The surface this binder covers is a stretch of beta sheet and its neighboring loops on a bacterial MoaD/ThiS family protein. Phenylalanine, isoleucine and methionine side chains make much of it hydrophobic, while an asparagine and several arginines offer polar partners. The binder is a helical miniprotein of 81 residues. All structures and changes in binding described here come from computation, not experiment.

Target sequence: MHLQVFLNATLRRYVPGYDPYQGLSLEVAPGATVAQVINRLGLPPQEVTIIMVDGLRRDMDYTLQGNERLGLFPPIGGG

Starting binder, the initial running best: DRARHLYMIDFFEDLILVFPNDKKVQKHSKKLIKLVKEFMANPTKELKKKIRKELRKAMKLASKYDSAFDKHFNSFIKLFQ

The predicted pose of the binder on its target:
Amino acid sequence: MHLQVFLNATLRRYVPGYDPYQGLSLEVAPGATVAQVINRLGLPPQEVTIIMVDGLRRDMDYTLQGNERLGLFPPIGGG
Amino acid sequence: DRARHLYMIDFFEDLILVFPNDKKVQKHSKKLIKLVKEFMANPTKELKKKIRKELRKAMKLASKYDSAFDKHFNSFIKLFQ
Repeated sequence: MHLQVFLNATLRRYVPGYDPYQGLSLEVAPGATVAQVINRLGLPPQEVTIIMVDGLRRDMDYTLQGNERLGLFPPIGGG
Repeated sequence: DRARHLYMIDFFEDLILVFPNDKKVQKHSKKLIKLVKEFMANPTKELKKKIRKELRKAMKLASKYDSAFDKHFNSFIKLFQ
């Protein structure tokens, strides 16, 4: 399954060479969840506050359907 | 506070990409990118007011998807008070 992943702000630091104009193109196994993608990218799950998939709010356990746009946003504040 | 303004531009560029089918979110985000770039070049009270007004409109829209967006928008509004 093909996904396009967009990382906001501080989440980009976990993916060296991230290009904000293109995002990330990923191939994932059928039945992959958002949590599995977060883990594969090396993102700390506690730093992902907002999950948007094709313009809809989803949770970590959402099963990806393929050819989806995944937007991941961190919490605000630099703590 | 150039770094915080660039962070805002990045945030709205991501909203445009994440909400491909919400024309209102895209329109307000594109307008905010333009206004913040104008403010960085020529900071005026009029641009501050325009930016705050547009931020509140965009926050209302984004909050319908996830209220966690409110913290991002409120942080941005504070930059222009």

Q: In the binder's fourth helix, Phe69 rests against target Ile50, Met52 and Phe73. What does F69M do?

A: It scores below the start. No reliable pose emerges, but a flexible methionine may fill this hydrophobic patch less well than a flat ring.

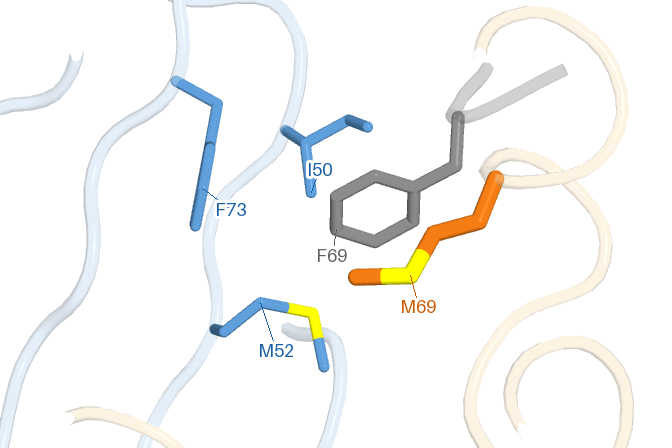
F69M, with the old side chain in gray, the new one in orange, and target Ile50, Met52 and Phe73 in blue. Dashes in these pictures mark polar contacts in a single prediction; the text follows the consensus of the predictions, so the two can differ.

Q: Next door, binder Ala68 touches target Ile50. How does A68S fare?

A: Predicted affinity decreases. The binder's placement is uncertain, though a hydroxyl is plausibly a poor neighbor for isoleucine.

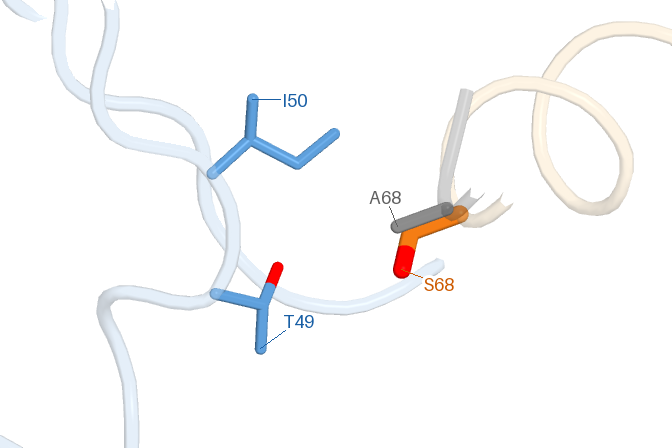
A68S beside target Thr49 and Ile50.

Q: Asp14, in the binder's first helix, hydrogen-bonds to target Asn8, forms a salt bridge with Arg12 and touches Phe73. Binder Lys71 leans on target Ile76. What about D14S+K71T?

A: The pair is predicted to be harmful, and the model settles on no clear arrangement. Losing the charge opposite Arg12 could matter, but the two effects cannot be separated.

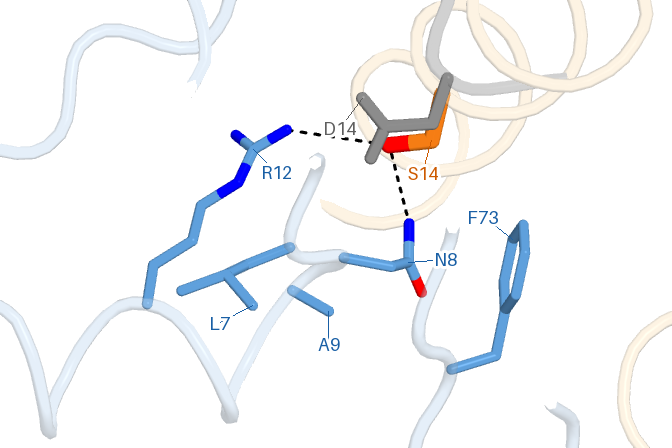
D14S with target Asn8, Arg12 and Phe73.

Q: What if F69R replaces the binder ring lying on target Ile50, Met52 and Phe73?

A: This design scores below the start and lacks a trustworthy pose. Burying a charge among those side chains would probably be costly.

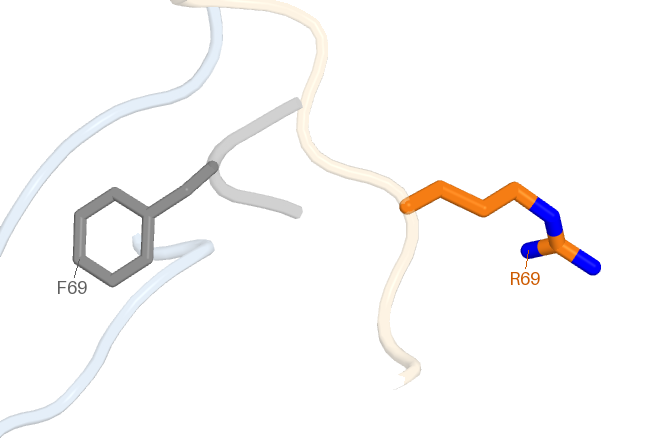
F69R, with the old binder overlaid on the new pose and no target residue near enough to draw.

Q: Binder Leu17, in the first helix, contacts target Phe6 and shares a backbone hydrogen bond with target Arg69. What comes of L17F?

A: It is expected to reduce affinity, so the start remains the running best. The ring may fit less well than leucine, though the geometry is too uncertain to tell.

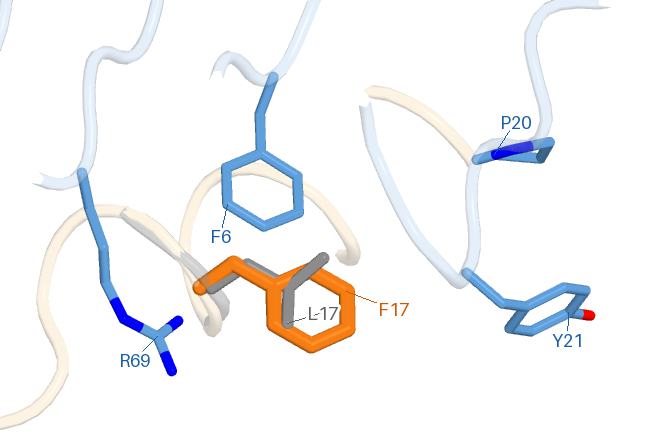
L17F among target Phe6, Pro20, Tyr21 and Arg69.

Q: Leu61, in the binder's third helix, has no steady contact with the target. How does L61V compare?

A: It scores above the start and becomes the running best. Valine also stays off the interface. Elsewhere, binder Tyr7 reaches target Gly78 and binder His72 hydrogen-bonds to the backbone of target Gly77, while binder Asp14 and Ser75 let go of target Phe73 and Ile76, respectively. The smaller side chain may shift how the helices settle.

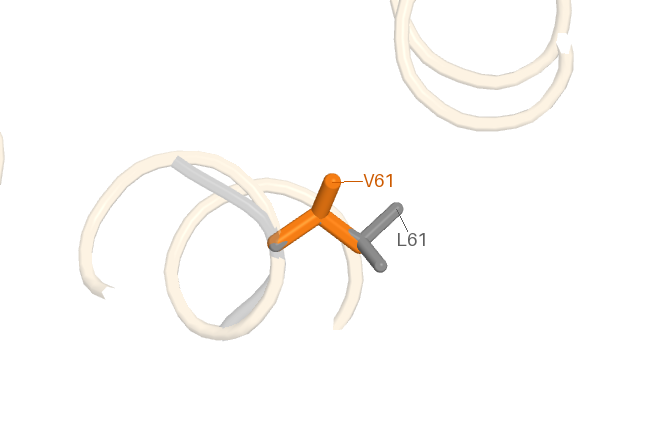
L61V, with no target residue close enough to show.

Q: Binder Val18, in the first helix, sits on target Met52, Gly71 and Phe73, and binder Phe69 covers Ile50, Met52 and Phe73. What happens with V18S+F69Y?

A: Predicted affinity decreases sharply, and no dependable pose is found. Both substitutions bring hydroxyls to a hydrophobic patch, and either or both could be responsible.

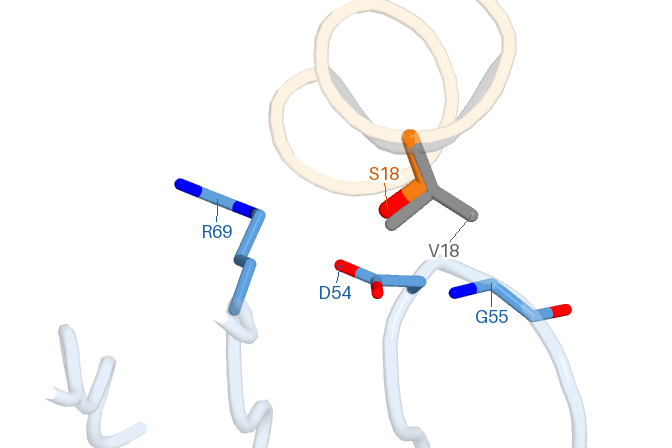
V18S near target Asp54, Gly55 and Arg69, with the old binder overlaid on the new pose.

Q: Neither Ala62 in the binder's third helix nor Phe80 in its fourth makes a lasting target contact. What does A62L+F80M do?

A: The pair is predicted to be helpful and is carried forward. The new side chains likewise stay off the target, but binder His72 gains a hydrogen bond to the backbone of target Pro75. Repacking within the binder is a possible cause, with neither substitution tested alone.

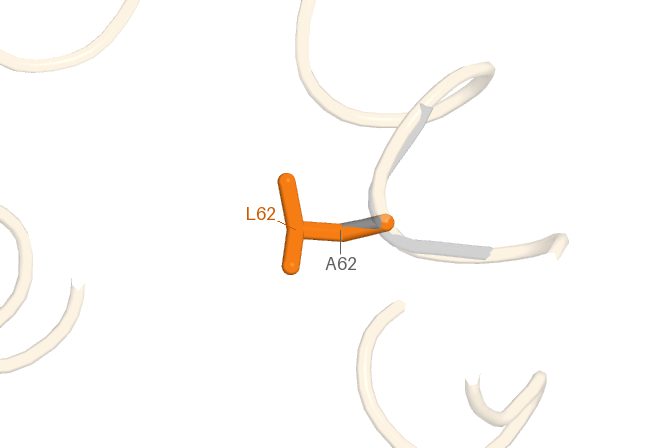
A62L, with no target residue within drawing distance.

Q: His72, in the binder's fourth helix, now hydrogen-bonds to the backbone of target Pro74, Pro75 and Gly77, and lies against both prolines and Ile76. How does H72I fare?

A: It scores far below the running best. Isoleucine only grazes target Ile50, Pro74 and Ile76. Binder Phe69 loses target Met52, although binder Lys71 picks up Ile76. The likely problem is that a hydrocarbon side chain cannot hydrogen-bond to this loop.

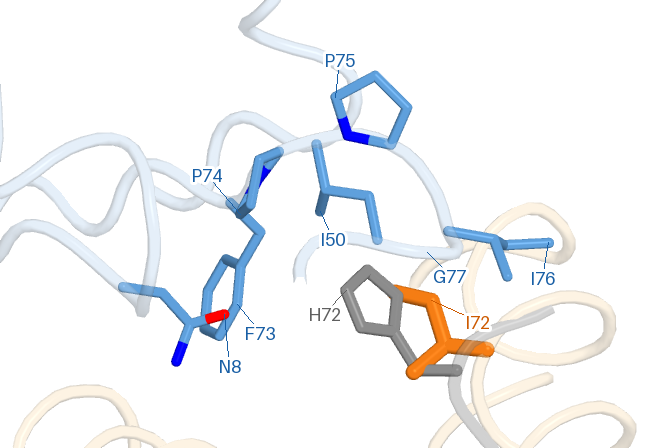
H72I with target Ile50, Pro74, Pro75, Ile76 and Gly77.

Q: Binder Phe69 spans target Ile50, Met52 and Phe73, while binder Lys71 just brushes target Pro75 and Ile76. What about F69S+K71V?

A: The combination is predicted to be severely damaging, and its contacts cannot be read reliably. Loss of the ring would fit the earlier results at position 69, though K71V may contribute.

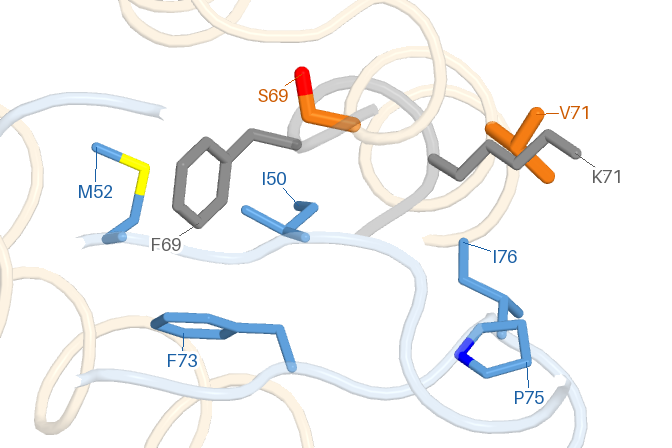
F69S+K71V with target Ile50, Met52, Phe73, Pro75 and Ile76.

Q: Tyr65, in the binder's third helix, touches target Met52 and Gly55. Asp66, in the following loop, touches target Ile50 and Arg57. What follows from Y65I+D66N?

A: Predicted affinity increases, making this the running best. Ile65 only skims the target, while Asn66 lies against Met52 and Arg57. Binder Tyr7 moves from target Gly78 to Ile76, which binder Ser75 also regains. Binder His72 loses its packing with target Pro74 and its hydrogen bond to Pro75. These mixed changes do not clearly explain the gain or assign it to either substitution.

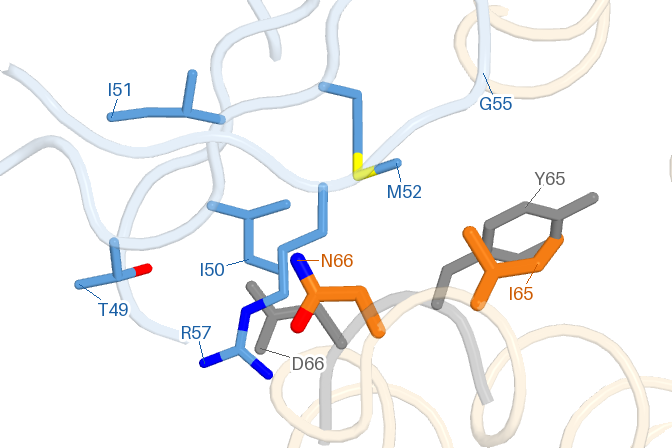
Y65I+D66N with target Ile50, Met52, Gly55 and Arg57.

Q: The methyl group of binder Ala68 still meets target Ile50. What does A68V do there?

A: It is expected to reduce affinity greatly. No convincing pose results, but a branched side chain may be too bulky where the helix approaches the sheet.

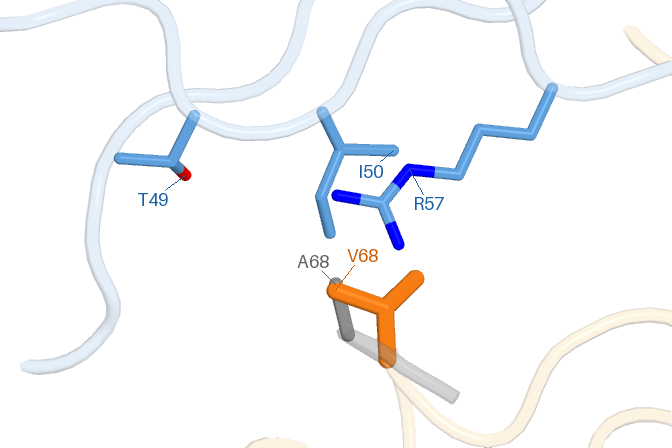
A68V beside target Thr49, Ile50 and Arg57.

Q: Binder Leu17 retains its contact with target Phe6 and its backbone bond to Arg69. How does L17F behave in the current running best?

A: The substitution is predicted to be harmful. Phe17 keeps both interactions and adds target Tyr21, but binder Val18 loses touch with target Phe6. The ring may make room for itself at its neighbor's expense.

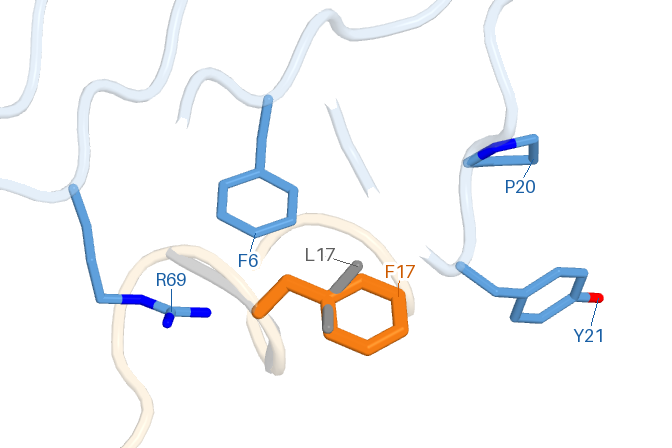
L17F with target Phe6, Pro20, Tyr21 and Arg69.

Q: Binder Asp14 has its hydrogen bond to target Asn8 and salt bridge to Arg12, and binder Ala68 abuts target Ile50. What comes of D14N+A68S?

A: The design scores below the running best. Ser68 still meets Ile50 and Asn14 still touches Asn8, but the hydrogen bond and salt bridge are gone. Their loss probably hurts, although A68S was also unfavorable alone.

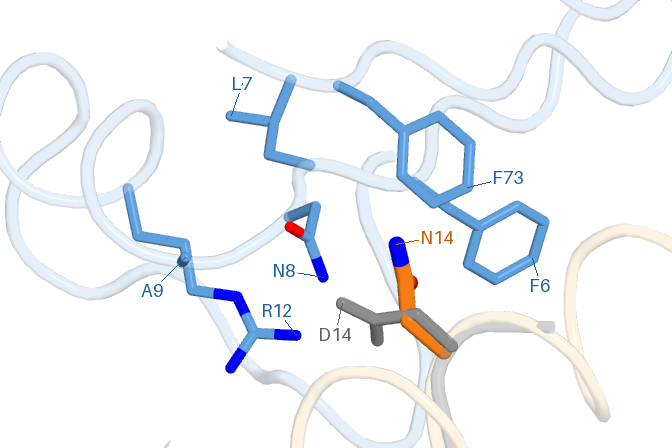
D14N near target Asn8, Arg12 and Phe73.

Q: Phe11, in the binder's first helix, lies against target Phe73. What is the effect of F11Y?

A: Predicted affinity decreases. Tyrosine keeps Phe73 and reaches target Asn8, while binder Asp14 stops packing against Asn8 and binder Ser75 leaves target Ile76. Binder Ile65 replaces Asn66 on target Met52, and binder His72 gains Phe73. The hydroxyl may crowd the site, but this reshuffle offers no clear cause.

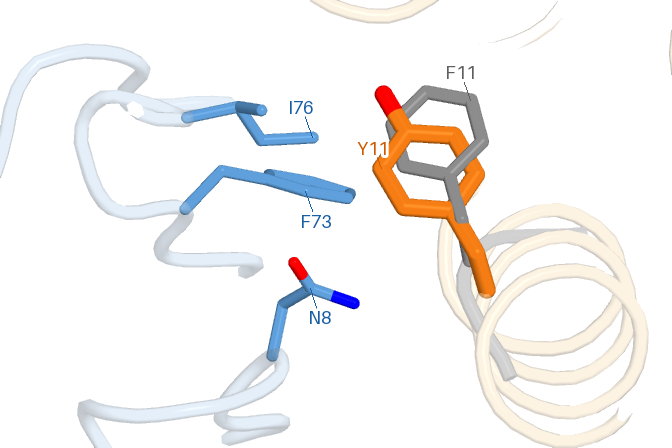
F11Y with target Asn8, Phe73 and Ile76.

Q: Leu79, toward the end of the binder's fourth helix, has no consistent target contact. What about L79W?

A: It is predicted to be advantageous and joins the running best. Both Trp79 and binder Phe76 now press against target Ile76, although binder Asp14 loses its packing with target Asn8. The large indole probably helps bury an isoleucine that leucine could not steadily reach.

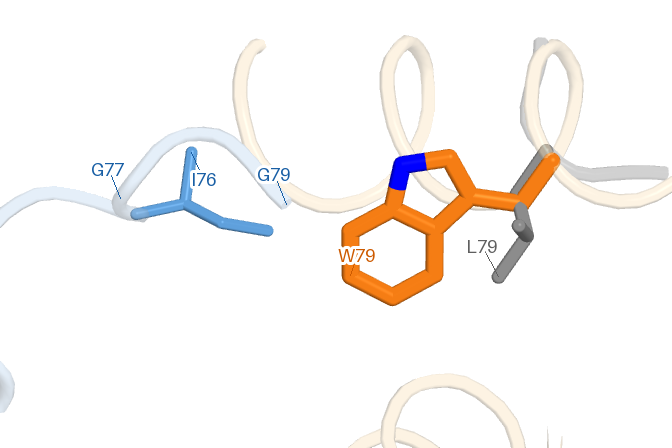
L79W beside target Ile76, Gly77 and Gly79.

Q: Binder Ala68 contacts target Ile50, and binder Phe76 contacts target Ile76. How does A68Y+F76W fare?

A: It scores far below the running best, with no well-defined pose. Crowding at position 68 would agree with A68V, but the tryptophan's part is unknown.

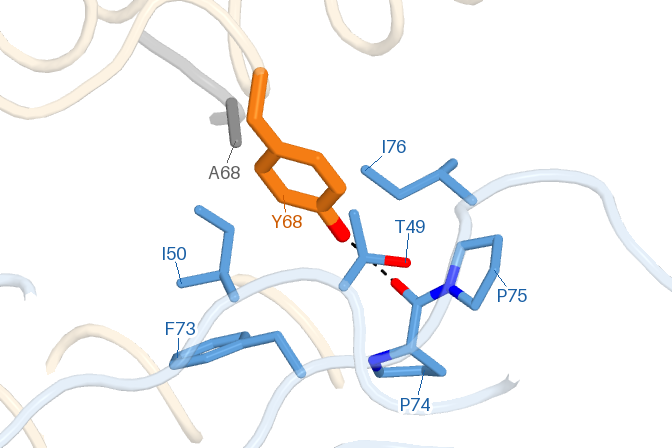
A68Y with target Thr49, Ile50, Phe73 and Ile76.

Q: With Trp79 in place, binder Leu17 still touches target Phe6 and keeps the backbone bond to Arg69. What does L17F do here?

A: Again it is expected to reduce affinity, and leucine stays. The ring preserves those interactions and adds target Tyr21, while binder Val18 loses target Phe6, which suggests the same unfavorable trade.

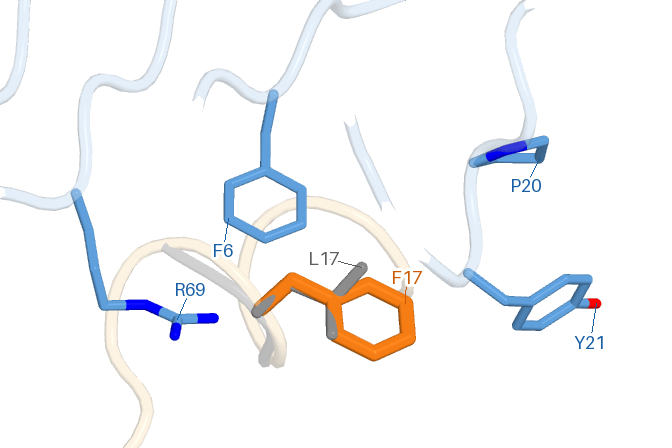
L17F alongside target Phe6, Pro20, Tyr21 and Arg69.

The best design overall carries L61V+A62L+Y65I+D66N+L79W+F80M. It scores far above the start, and its interface is modelled with confidence.

Final sequence: DRARHLYMIDFFEDLILVFPNDKKVQKHSKKLIKLVKEFMANPTKELKKKIRKELRKAMKVLSKINSAFDKHFNSFIKWMQ

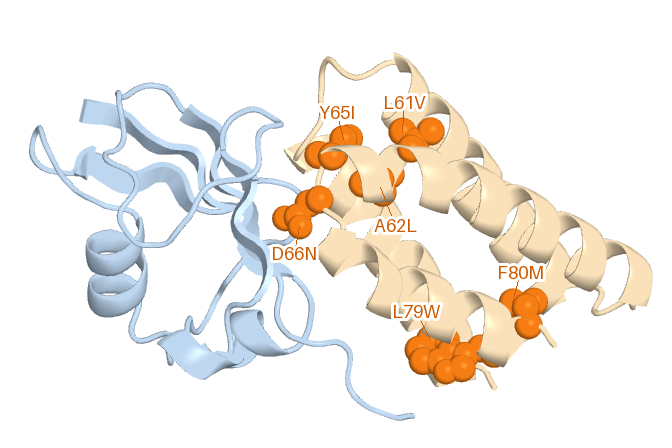
The final complex, with the target in pale blue, the binder in pale orange, and side chains that differ from the start as orange spheres.

The predictions favor a binder that covers target Ile50, Met52 and Phe73 with well-fitted hydrophobic side chains. Binder Phe11, Leu15, Val18, Phe19 and Phe69 supply that cover, and every design replacing Phe69 scores lower. Binder position 68 appears to need something both small and nonpolar, namely alanine, and position 17 does better with leucine than phenylalanine against target Phe6.

Around that center, they favor binder Asp14 facing target Asn8 and Arg12, with binder Asp10 also pairing with the arginine, and histidine over isoleucine at position 72. Tryptophan at binder position 79 joins Tyr7, His72, Ser75 and Phe76 around target Ile76. Binder Ile65 with Asn66 is favored as a pair, and away from the interface so is Leu62 with Met80, along with Val61.

The changes to avoid, by these predictions, are hydroxyls or charges on the hydrophobic patch, extra bulk at binder positions 17 and 68, and removal of the acid at position 14 or the histidine at 72.